# Fitting an antibody Fv to an acyl carrier protein

The site on this actinomycete acyl carrier protein posed a mixed chemical problem. Exposed aliphatic side chains lay among carboxylates, an arginine and a short glycine-containing loop, so a binder had to cover nonpolar surface without stranding the polar groups beside it.

Target sequence: MSVPVRPQHEAHLEVTVSIPDIDVPLRDDIRAVVADILEIDAADIGWTTGFRGEHGADSLTAIEILSALERRFGITIDQDLLSTMTDLSNTYAVIVEAVGKR

Starting Fv: VH: QVQLVQSGAEVKKPGSSVKVSCKASGGSVRLLDVSWVRQAPGQGLEWMGGIDLVFGTANYAQKFQGRVTITADESTSTAYMELSSLRSEDTAVYYCARLILLYDPEDPGRGKFEVIWGQGTTVTVSS VL: QSALTQPASVSASPGQSITISCTGTSSDVGYYNYVSWYQQHPGKAPKLLIFDVSKRPSGVSHRFSGSKSGNTASLTISGLQAEDEADYYCSSRTSSYNYVFGTGTKVTVL

In silico complex, binder last:
Amino acid sequence: MSVPVRPQHEAHLEVTVSIPDIDVPLRDDIRAVVADILEIDAADIGWTTGFRGEHGADSLTAIEILSALERRFGITIDQDLLSTMTDLSNTYAVIVEAVGKR
Amino acid sequence: QVQLVQSGAEVKKPGSSVKVSCKASGGSVRLLDVSWVRQAPGQGLEWMGGIDLVFGTANYAQKFQGRVTITADESTSTAYMELSSLRSEDTAVYYCARLILLYDPEDPGRGKFEVIWGQGTTVTVSS
Amino acid sequence: QSALTQPASVSASPGQSITISCTGTSSDVGYYNYVSWYQQHPGKAPKLLIFDVSKRPSGVSHRFSGSKSGNTASLTISGLQAEDEADYYCSSRTSSYNYVFGTGTKVTVL
Repeated sequence: MSVPVRPQHEAHLEVTVSIPDIDVPLRDDIRAVVADILEIDAADIGWTTGFRGEHGADSLTAIEILSALERRFGITIDQDLLSTMTDLSNTYAVIVEAVGKR
Repeated sequence: QVQLVQSGAEVKKPGSSVKVSCKASGGSVRLLDVSWVRQAPGQGLEWMGGIDLVFGTANYAQKFQGRVTITADESTSTAYMELSSLRSEDTAVYYCARLILLYDPEDPGRGKFEVIWGQGTTVTVSS
Repeated sequence: QSALTQPASVSASPGQSITISCTGTSSDVGYYNYVSWYQQHPGKAPKLLIFDVSKRPSGVSHRFSGSKSGNTASLTISGLQAEDEADYYCSSRTSSYNYVFGTGTKVTVL
């Protein structure tokens, strides 16, 4: 399954409705934590919207998000994953894995 | 206790280049962003550029674009700033500053970080 | 990129409060919420006092507080003490992901 990304020779976006196996309450909890750190409305955080590109996050903001998520879920997140937690979807994947390892 | 130790003072001629080092010592910590800031005698702080290591980007102030290169070597815990085509107005104290992560496995979620500064490196450009 | 505007100097007596302004534009102070404040004593490197407009790093006195409205950020020092005599600089992230410092404010404790 390709996910359309760019405009030059890409004439389409994926329009197929799918129902991914996402834990919606968990996603919404993560989004609320991130929105609080970014000081924006949670509704403004899209699934793949970049924290830096859309909301201006810097490395200190990324650290604050990681720390807030550790506190919220009572987990330890490998700090090597900090650079992967750049949007809601990647952050969700990190949290699901960390929660599963408890 | 982590410290940033910068290389020693330099006296340079106009038209030459200078490369200042900034080495972290004193503990096992994760080094992130580096910024270089200069201060001419009796003047304010001036941001030159920096590296954001979380997002993998480097940015330079427009005034220095094309003359400054900032690098970081994580294997030696050392960052560098090289400024080329030196002029007398480049006479200043050059500071490095780094964002560092502190890890405490017994207290996760506390948001353990510091921003630390080197002692400064005086660069004098004179003919 | 023009430096952020700060008053050149501010003075007050011990125990009083002072506020230092830092005025930029809609492309820096007014664009994001990434404003920092630094304290610099003579001959020393700067020290971070405030980040993200109003947050204090560990070990910074609660006498230091920050705020922002529109294109102007402010640092307030309450209960002024002799050791607060120093130069103070704001900085802001810009819409182009650079940083810019303010012109600096010398605080004198009378």

All structures and binding changes here were computed, and none was measured at the bench. Residues marked HC or LC belong to the binder's heavy or light chain, numbered sequentially along each; unmarked residues belong to the target. Each trial was compared with the reference, the best design up to then, beginning with the starting Fv.

## Trial 1: CDR-H3 and CDR-L1

HC Arg110Ser replaced a residue that grazed Arg71, while LC Tyr34Phe altered a ring that lay against Gly56 and Ala57 and hydrogen-bonded to Thr61. The modelled interface improved, and this became the reference. The phenylalanine kept the loop packing without the hydrogen bond, and the serine made only marginal contact. Removing a positive charge near Arg71 may have helped, though the replacements were not separated.

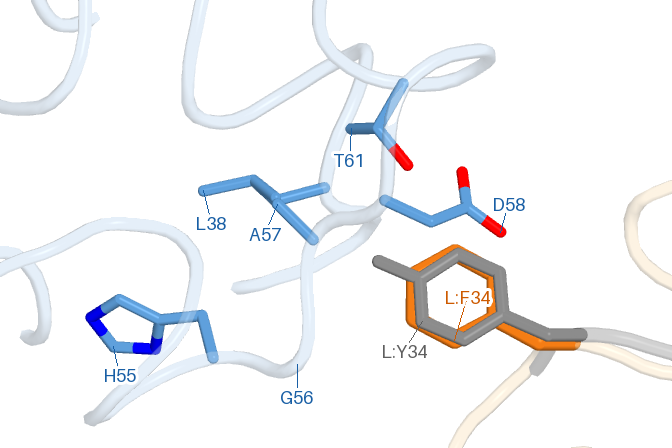
LC Tyr34Phe near Gly56, Ala57 and Thr61, with the old side chain gray, the new one orange and target residues blue. These views use one predicted model apiece and draw its polar contacts as dashes; the discussion ignores those that don't recur across predictions.

## Trial 2: CDR-H2 and CDR-L1

HC Phe55Tyr added a hydroxyl to a ring nestled among Arg52, Ala57, Asp58, Ala62 and Thr86. LC Phe34Leu removed the ring on Gly56 and Ala57. Predicted binding was essentially unchanged, so the reference stood. The tyrosine preserved the packing while the leucine hardly reached the target, suggesting that the LC ring was dispensable.

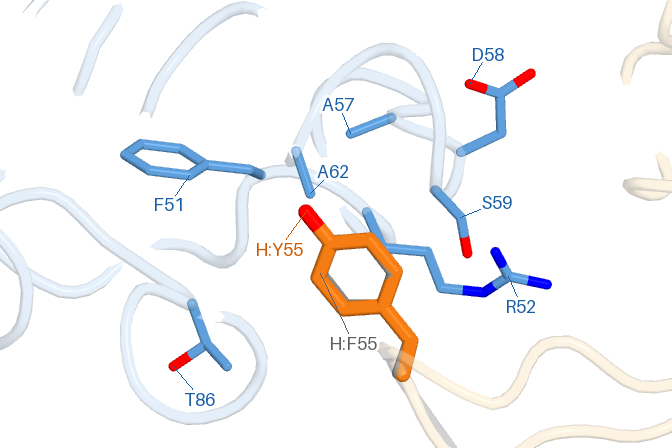
HC Phe55Tyr among Arg52, Ala57, Asp58, Ala62 and Thr86.

## Trial 3: CDR-H2 and CDR-H3

HC Asn59Trp replaced a hydrogen-bond partner of Arg52, and HC Leu99Phe enlarged a residue resting on Ser59, Leu60 and Ile63. The predicted effect was strongly negative. No reliable pose emerged, so crowding by either ring was only a possible explanation.

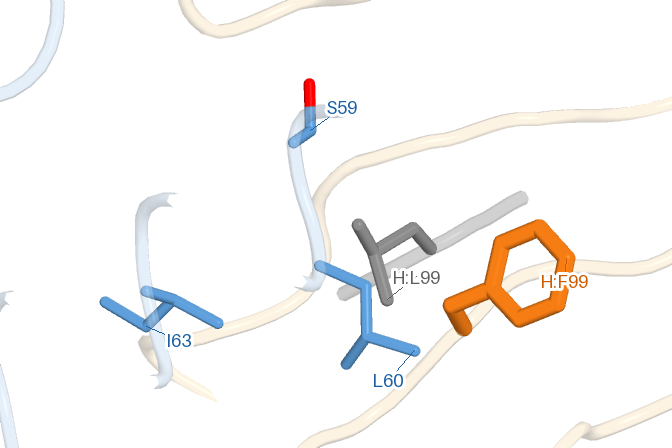
HC Leu99Phe beside Ser59, Leu60 and Ile63.

## Trial 4: CDR-H2 and CDR-H3

This trial combined HC Asp52Tyr, Phe55Arg and Gly111Leu. The aspartate had paired with Arg52 and hydrogen-bonded to Ser59, the phenylalanine had occupied the niche by Ala57 and Ala62, and the glycine backbone had bonded to Ser67. The modelled interaction became far weaker, and the complex could not be placed with confidence. Removing an acid and adding a base beside Arg52 probably made a poor electrostatic match.

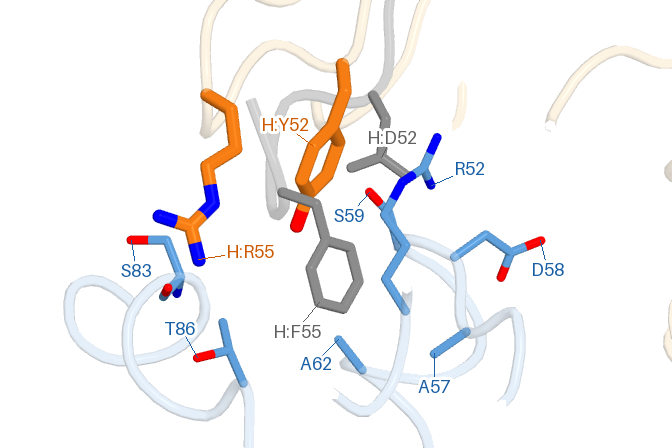
HC Phe55Arg and Asp52Tyr near Arg52, Asp58 and Ser59, with the variant laid onto the earlier pose.

## Trial 5: CDR-H2, CDR-L1 and CDR-L3

HC Phe55Val shrank the niche residue, LC Asn33Gly removed a hydrogen-bond partner of Glu39, and LC Arg93Asn replaced a residue bonded to the Gly56 backbone, close to the like-charged Arg52. Together they were predicted to diminish binding. The valine packed only against Arg52, the new LC residues made glancing contacts, and neighbouring CDR-H2 hydrogen bonds disappeared. Any relief of repulsion apparently failed to offset these losses.

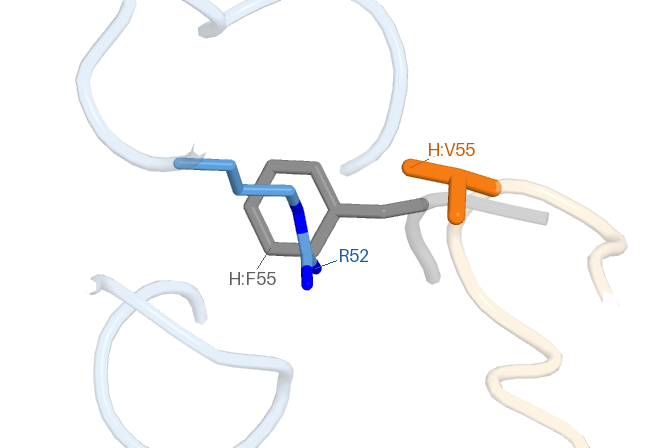
HC Phe55Val beside Arg52, with the old binder laid onto the new pose.

## Trial 6: CDR-H3 and CDR-L3

HC Leu99Ile reshaped the residue on Ser59, Leu60 and Ile63, HC Ser110Arg restored the arginine at the fringe near Arg71, and LC Tyr97Gly removed a hydrogen bond to the Gly53 backbone. The modelled interface deteriorated. The isoleucine packed on Leu60 alone, perhaps because branching nearer the backbone covered less of the helix. The glycine and arginine only brushed the target.

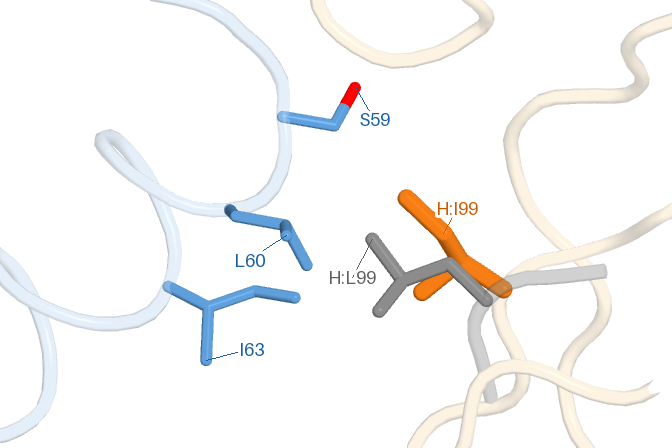
HC Leu99Ile against Ser59, Leu60 and Ile63.

## Trial 7: CDR-H2, CDR-H3 and the LC framework

HC Val54Ala, HC Leu101Phe and LC Phe51Leu changed residues that had packed, respectively, on Ser59 and Leu82, on Ile63 and Gln79, and on Leu60. Predicted binding fell sharply, leaving no dependable pose. All three stayed hydrophobic, which suggested that shape mattered at one or more of these positions.

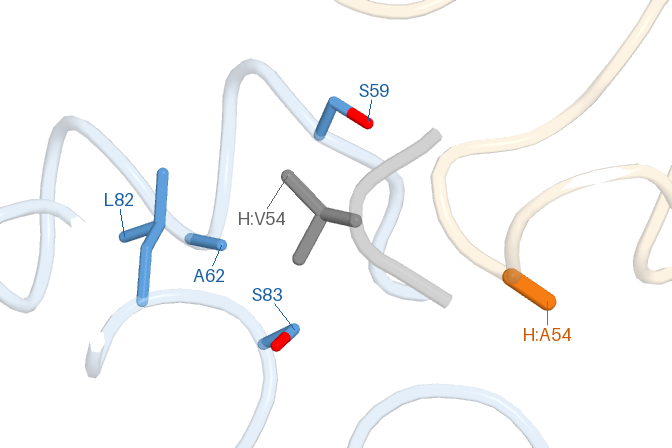
HC Val54Ala near Ser59 and Leu82, with the variant laid onto the earlier pose.

## Trial 8: CDR-H2 and CDR-H3

HC Phe55Arg, at the niche, was joined by HC Gly109Arg and Gly111Pro. Both glycines had bonded to Ser67 through their backbones, HC Gly109 also reaching Glu70 and Arg71. The effect on predicted binding was severely negative, and the docking was uncertain. Arginines beside Arg52 and Arg71 may have been repelled, while proline could have constrained the loop.

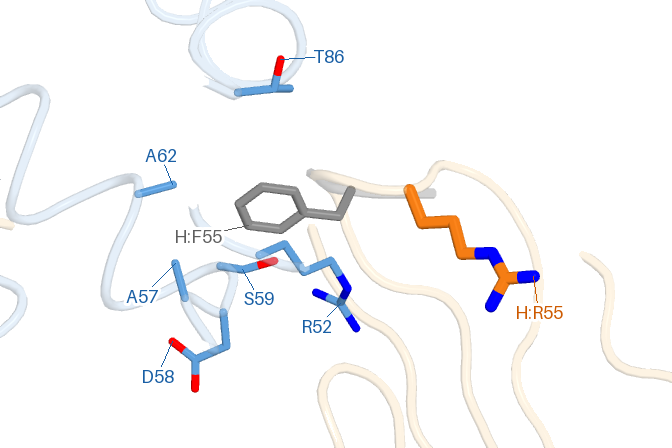
HC Phe55Arg among Arg52, Ala57, Asp58 and Ala62.

## Trial 9: CDR-H3 and CDR-L1

HC Gly111Val added a side chain where the backbone had bonded to Ser67. LC Tyr32Gln replaced a ring on His55 and Gly56, and LC Asn33Tyr replaced the partner of Glu39. The modelled interaction grew stronger, and all three were carried forward. The valine traded the hydrogen bond for packing on Leu66, whereas both new LC residues touched only lightly. Covering that leucine was a plausible source of the gain, although LC Phe34 also picked up Asp58.

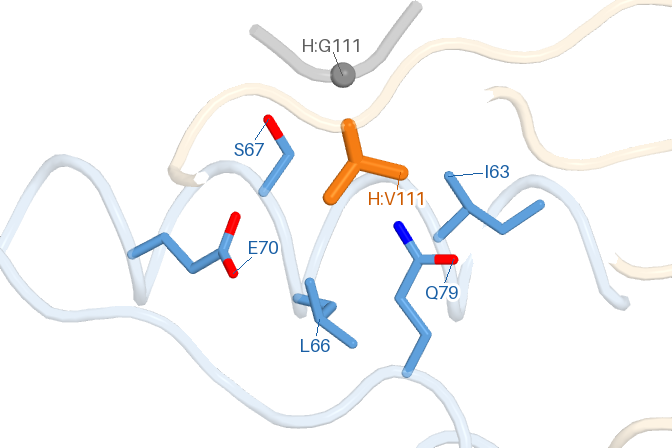
HC Gly111Val near Ile63, Leu66 and Ser67.

## Trial 10: CDR-H3 and CDR-L3

HC Leu99Val shortened the residue on Ser59, Leu60 and Ile63, and HC Val111Ser made the Leu66 contact polar. LC Tyr97Lys replaced a ring that now packed on Arg52 and Gly56 and bonded to the Arg52 backbone. The modelled interface deteriorated greatly. The serine formed hydrogen bonds with Ser67, Glu70 and Gln79, but left Leu66; the valine held only Leu60, and the lysine found no lasting partner. New polar contacts apparently could not repay the lost packing.

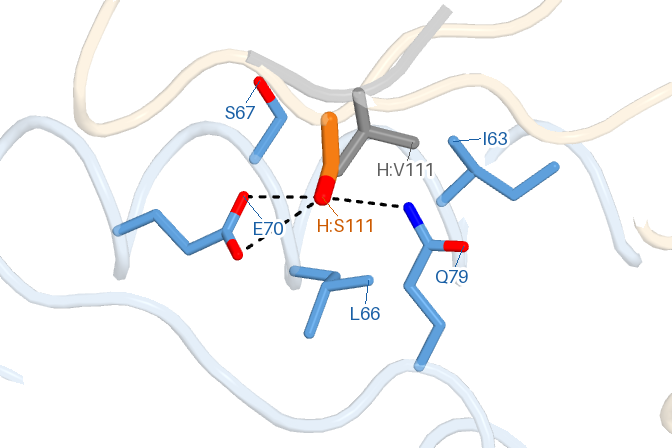
HC Val111Ser among Leu66, Ser67, Glu70 and Gln79.

## Trial 11: CDR-H3 and CDR-L3

LC Tyr97Lys, again removing the ring on Arg52 and Gly56, was paired with HC Glu114Ile, at a position with no persistent target contact. The pair was predicted to diminish binding drastically, and no credible pose remained. A lysine facing Arg52 was the likelier cause, but an indirect effect on CDR-H3 was also possible.

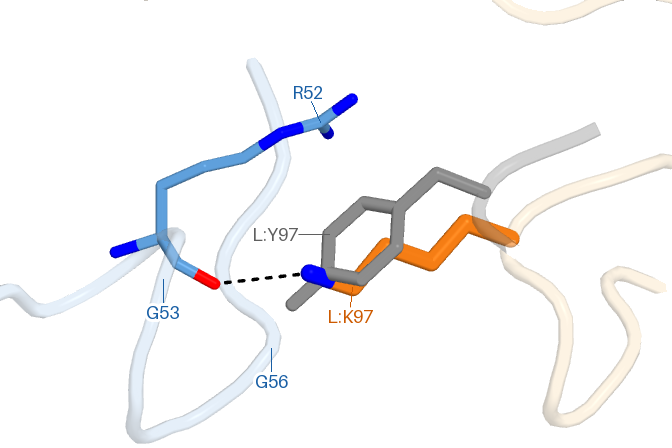
LC Tyr97Lys near Arg52, Gly53 and Gly56.

## Trial 12: CDR-H2

HC Phe55Leu changed the niche ring, which by now also reached the target's Phe51, and HC Thr57Val removed a hydroxyl bonded to Arg52. The modelled interaction was much weaker. The leucine retained only Arg52 and the valine made no stable contact. An aliphatic side chain seemed unable to fill the space as a flat ring had.

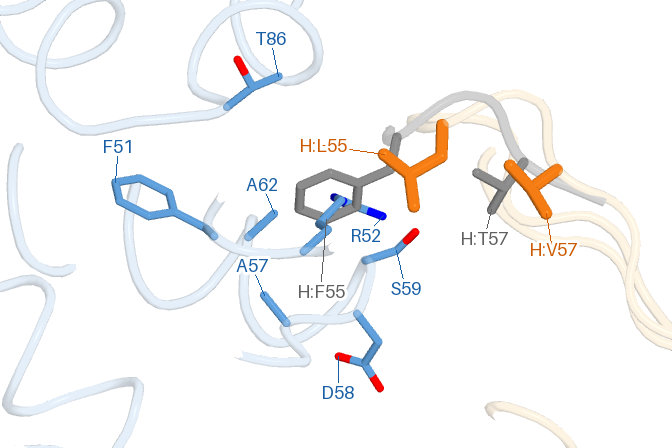
HC Phe55Leu and Thr57Val near Phe51, Arg52, Ala62 and Thr86.

## Trial 13: CDR-L1

LC Tyr33Met replaced a ring skimming Ile37, Leu38, Glu39 and Thr61, and LC Phe34Gln replaced one packed on Gly56, Ala57 and Asp58. The predicted effect was about neutral, and the reference was kept. Neither new residue held on to the target, but LC Arg93 gained a salt bridge with Asp58, which may have compensated.

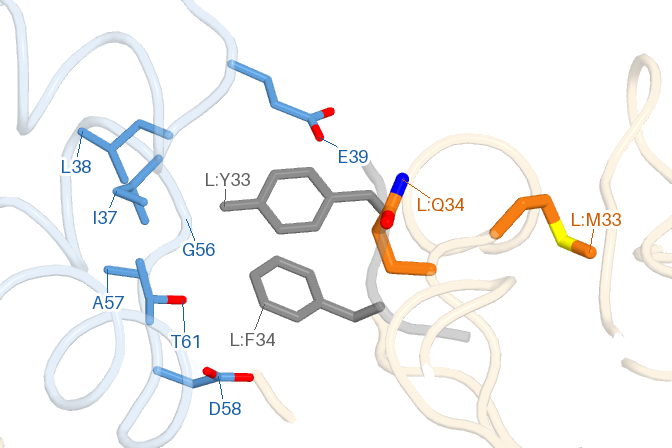
LC Phe34Gln and Tyr33Met near Glu39, Gly56, Asp58 and Thr61.

## Trial 14: CDR-L1 and CDR-L3

LC Phe34Tyr returned the hydroxyl to the ring on Gly56, Ala57 and Asp58, while LC Arg93Gln neutralised the residue bonded to the Gly56 backbone. The predicted effect was heavily negative. The glutamine kept that bond, but the tyrosine lost the loop packing and LC Tyr97 lost its bond to Arg52. Since losing the packing had been tolerated before, the arginine's charge near Asp58 may have mattered.

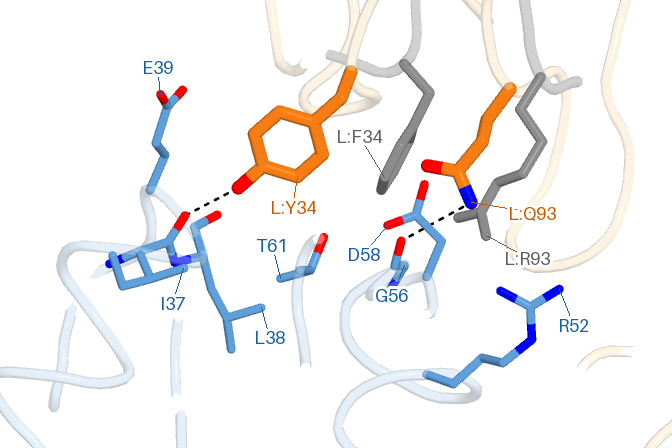
LC Phe34Tyr and Arg93Gln near Leu38, Gly56, Asp58 and Thr61.

## Trial 15: CDR-H3 and CDR-L3

HC Phe113Trp enlarged a ring on Leu60, and LC Tyr97Val replaced the ring on Arg52 and Gly56. Modelled binding weakened. The tryptophan extended to Ile63, but the valine scarcely met Arg52, so losing the tyrosine's packing and hydrogen bond probably outweighed any gain.

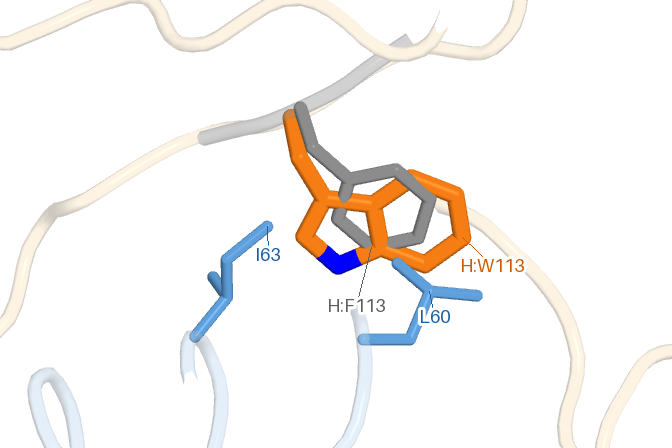
HC Phe113Trp against Leu60 and Ile63.

## Trial 16: CDR-H2 and the LC framework

HC Phe55Gln put an amide in the niche, and LC Phe51Tyr added a hydroxyl to a ring on Leu60. The modelled interface deteriorated markedly. The tyrosine stayed on Leu60, but the glutamine packed only on Arg52, and nearby hydrogen bonds to Arg52 and Ser59 vanished. The vacated niche was the likelier cause.

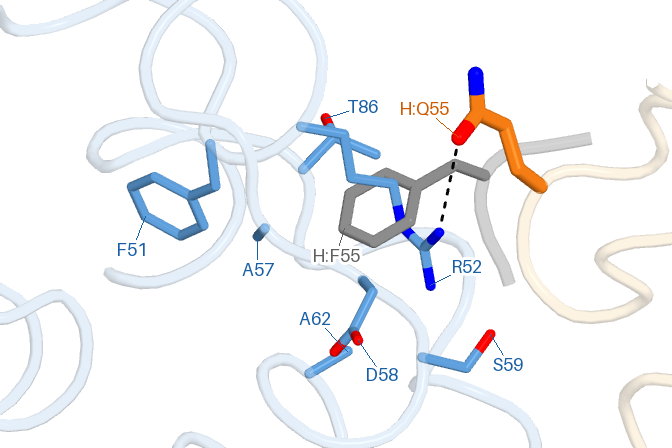
HC Phe55Gln among Phe51, Arg52, Ala62 and Thr86.

## Trial 17: CDR-H3 and CDR-L3

HC Val111Leu lengthened the residue on Leu66, and LC Arg93Lys exchanged the base bonded to the Gly56 backbone. These were predicted to diminish binding. Yet the leucine added Ile63 and Gln79 to its packing, and the lysine kept the hydrogen bond, so the contacts did not explain the decline.

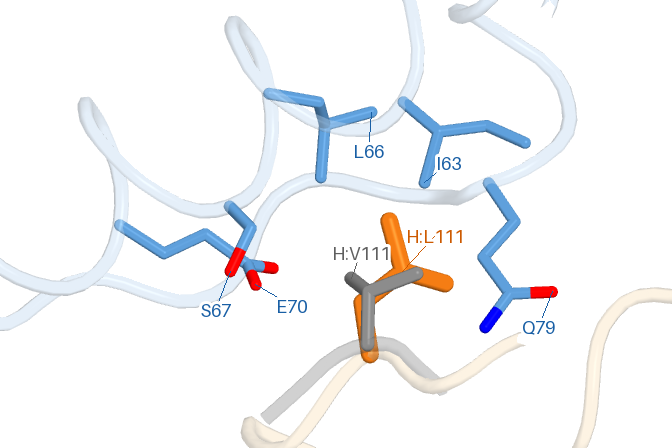
HC Val111Leu among Ile63, Leu66 and Gln79.

## Trial 18: CDR-H2 and CDR-L1

HC Thr57Ala removed the hydroxyl bonded to Arg52, and LC Tyr33Asn restored the original residue where the ring had skimmed Glu39 and its neighbours. The pair was predicted to boost binding and became the reference. The alanine barely met Arg52, while the asparagine regained its hydrogen bond to Glu39. That bond may have helped, though neither replacement was tested alone.

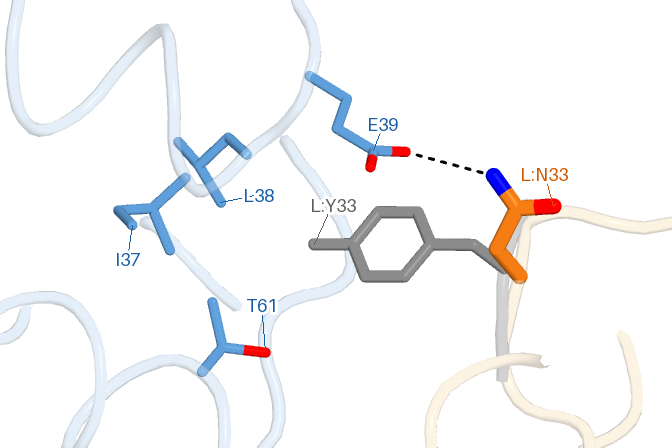
LC Tyr33Asn near Leu38, Glu39 and Thr61.

## The resulting design

Trial 18 gave the best design overall, with a confidently modelled interface and far better predicted binding than the start. It carried HC Thr57Ala, Arg110Ser and Gly111Val, with LC Tyr32Gln and Tyr34Phe.

Final Fv: VH: QVQLVQSGAEVKKPGSSVKVSCKASGGSVRLLDVSWVRQAPGQGLEWMGGIDLVFGAANYAQKFQGRVTITADESTSTAYMELSSLRSEDTAVYYCARLILLYDPEDPGSVKFEVIWGQGTTVTVSS VL: QSALTQPASVSASPGQSITISCTGTSSDVGYQNFVSWYQQHPGKAPKLLIFDVSKRPSGVSHRFSGSKSGNTASLTISGLQAEDEADYYCSSRTSSYNYVFGTGTKVTVL

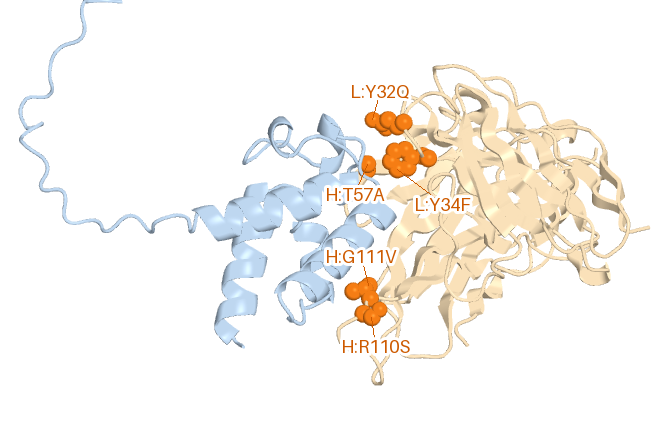
The final complex, with the target pale blue, the binder pale orange and side chains that differ from the start as orange spheres.

## What the predictions favored at this site

Because replacements always came in groups, these preferences were inferences. The most consistent was an aromatic ring at HC 55, phenylalanine or tyrosine, in the niche beside Arg52. That arginine was also held by the carboxylate of HC Asp52, the amide of HC Asn59 and the ring of LC Tyr97; every variant replacing one of these fared worse.

Along the helix from Ser59 to Ser67, the predictions favored closely fitted nonpolar side chains: HC Val54, Leu99, Leu101 and Phe113, LC Phe51, and a compact valine at HC 111 over Leu66. Polar partners completed the interface, with HC Asp33 at Ser59, HC Arg30 at Asp80, LC Lys55 at Glu64 and LC Asn33 at Glu39. Arginine at LC 93 was best retained despite its closeness to Arg52, whereas LC 34 tolerated leucine and glutamine.

The predictions argued against non-aromatic residues at HC 55 or LC 97, reshaping HC Leu99, and new positive charges facing Arg52 or Arg71. Added contacts did not by themselves improve the modelled interface, especially when established packing was given up.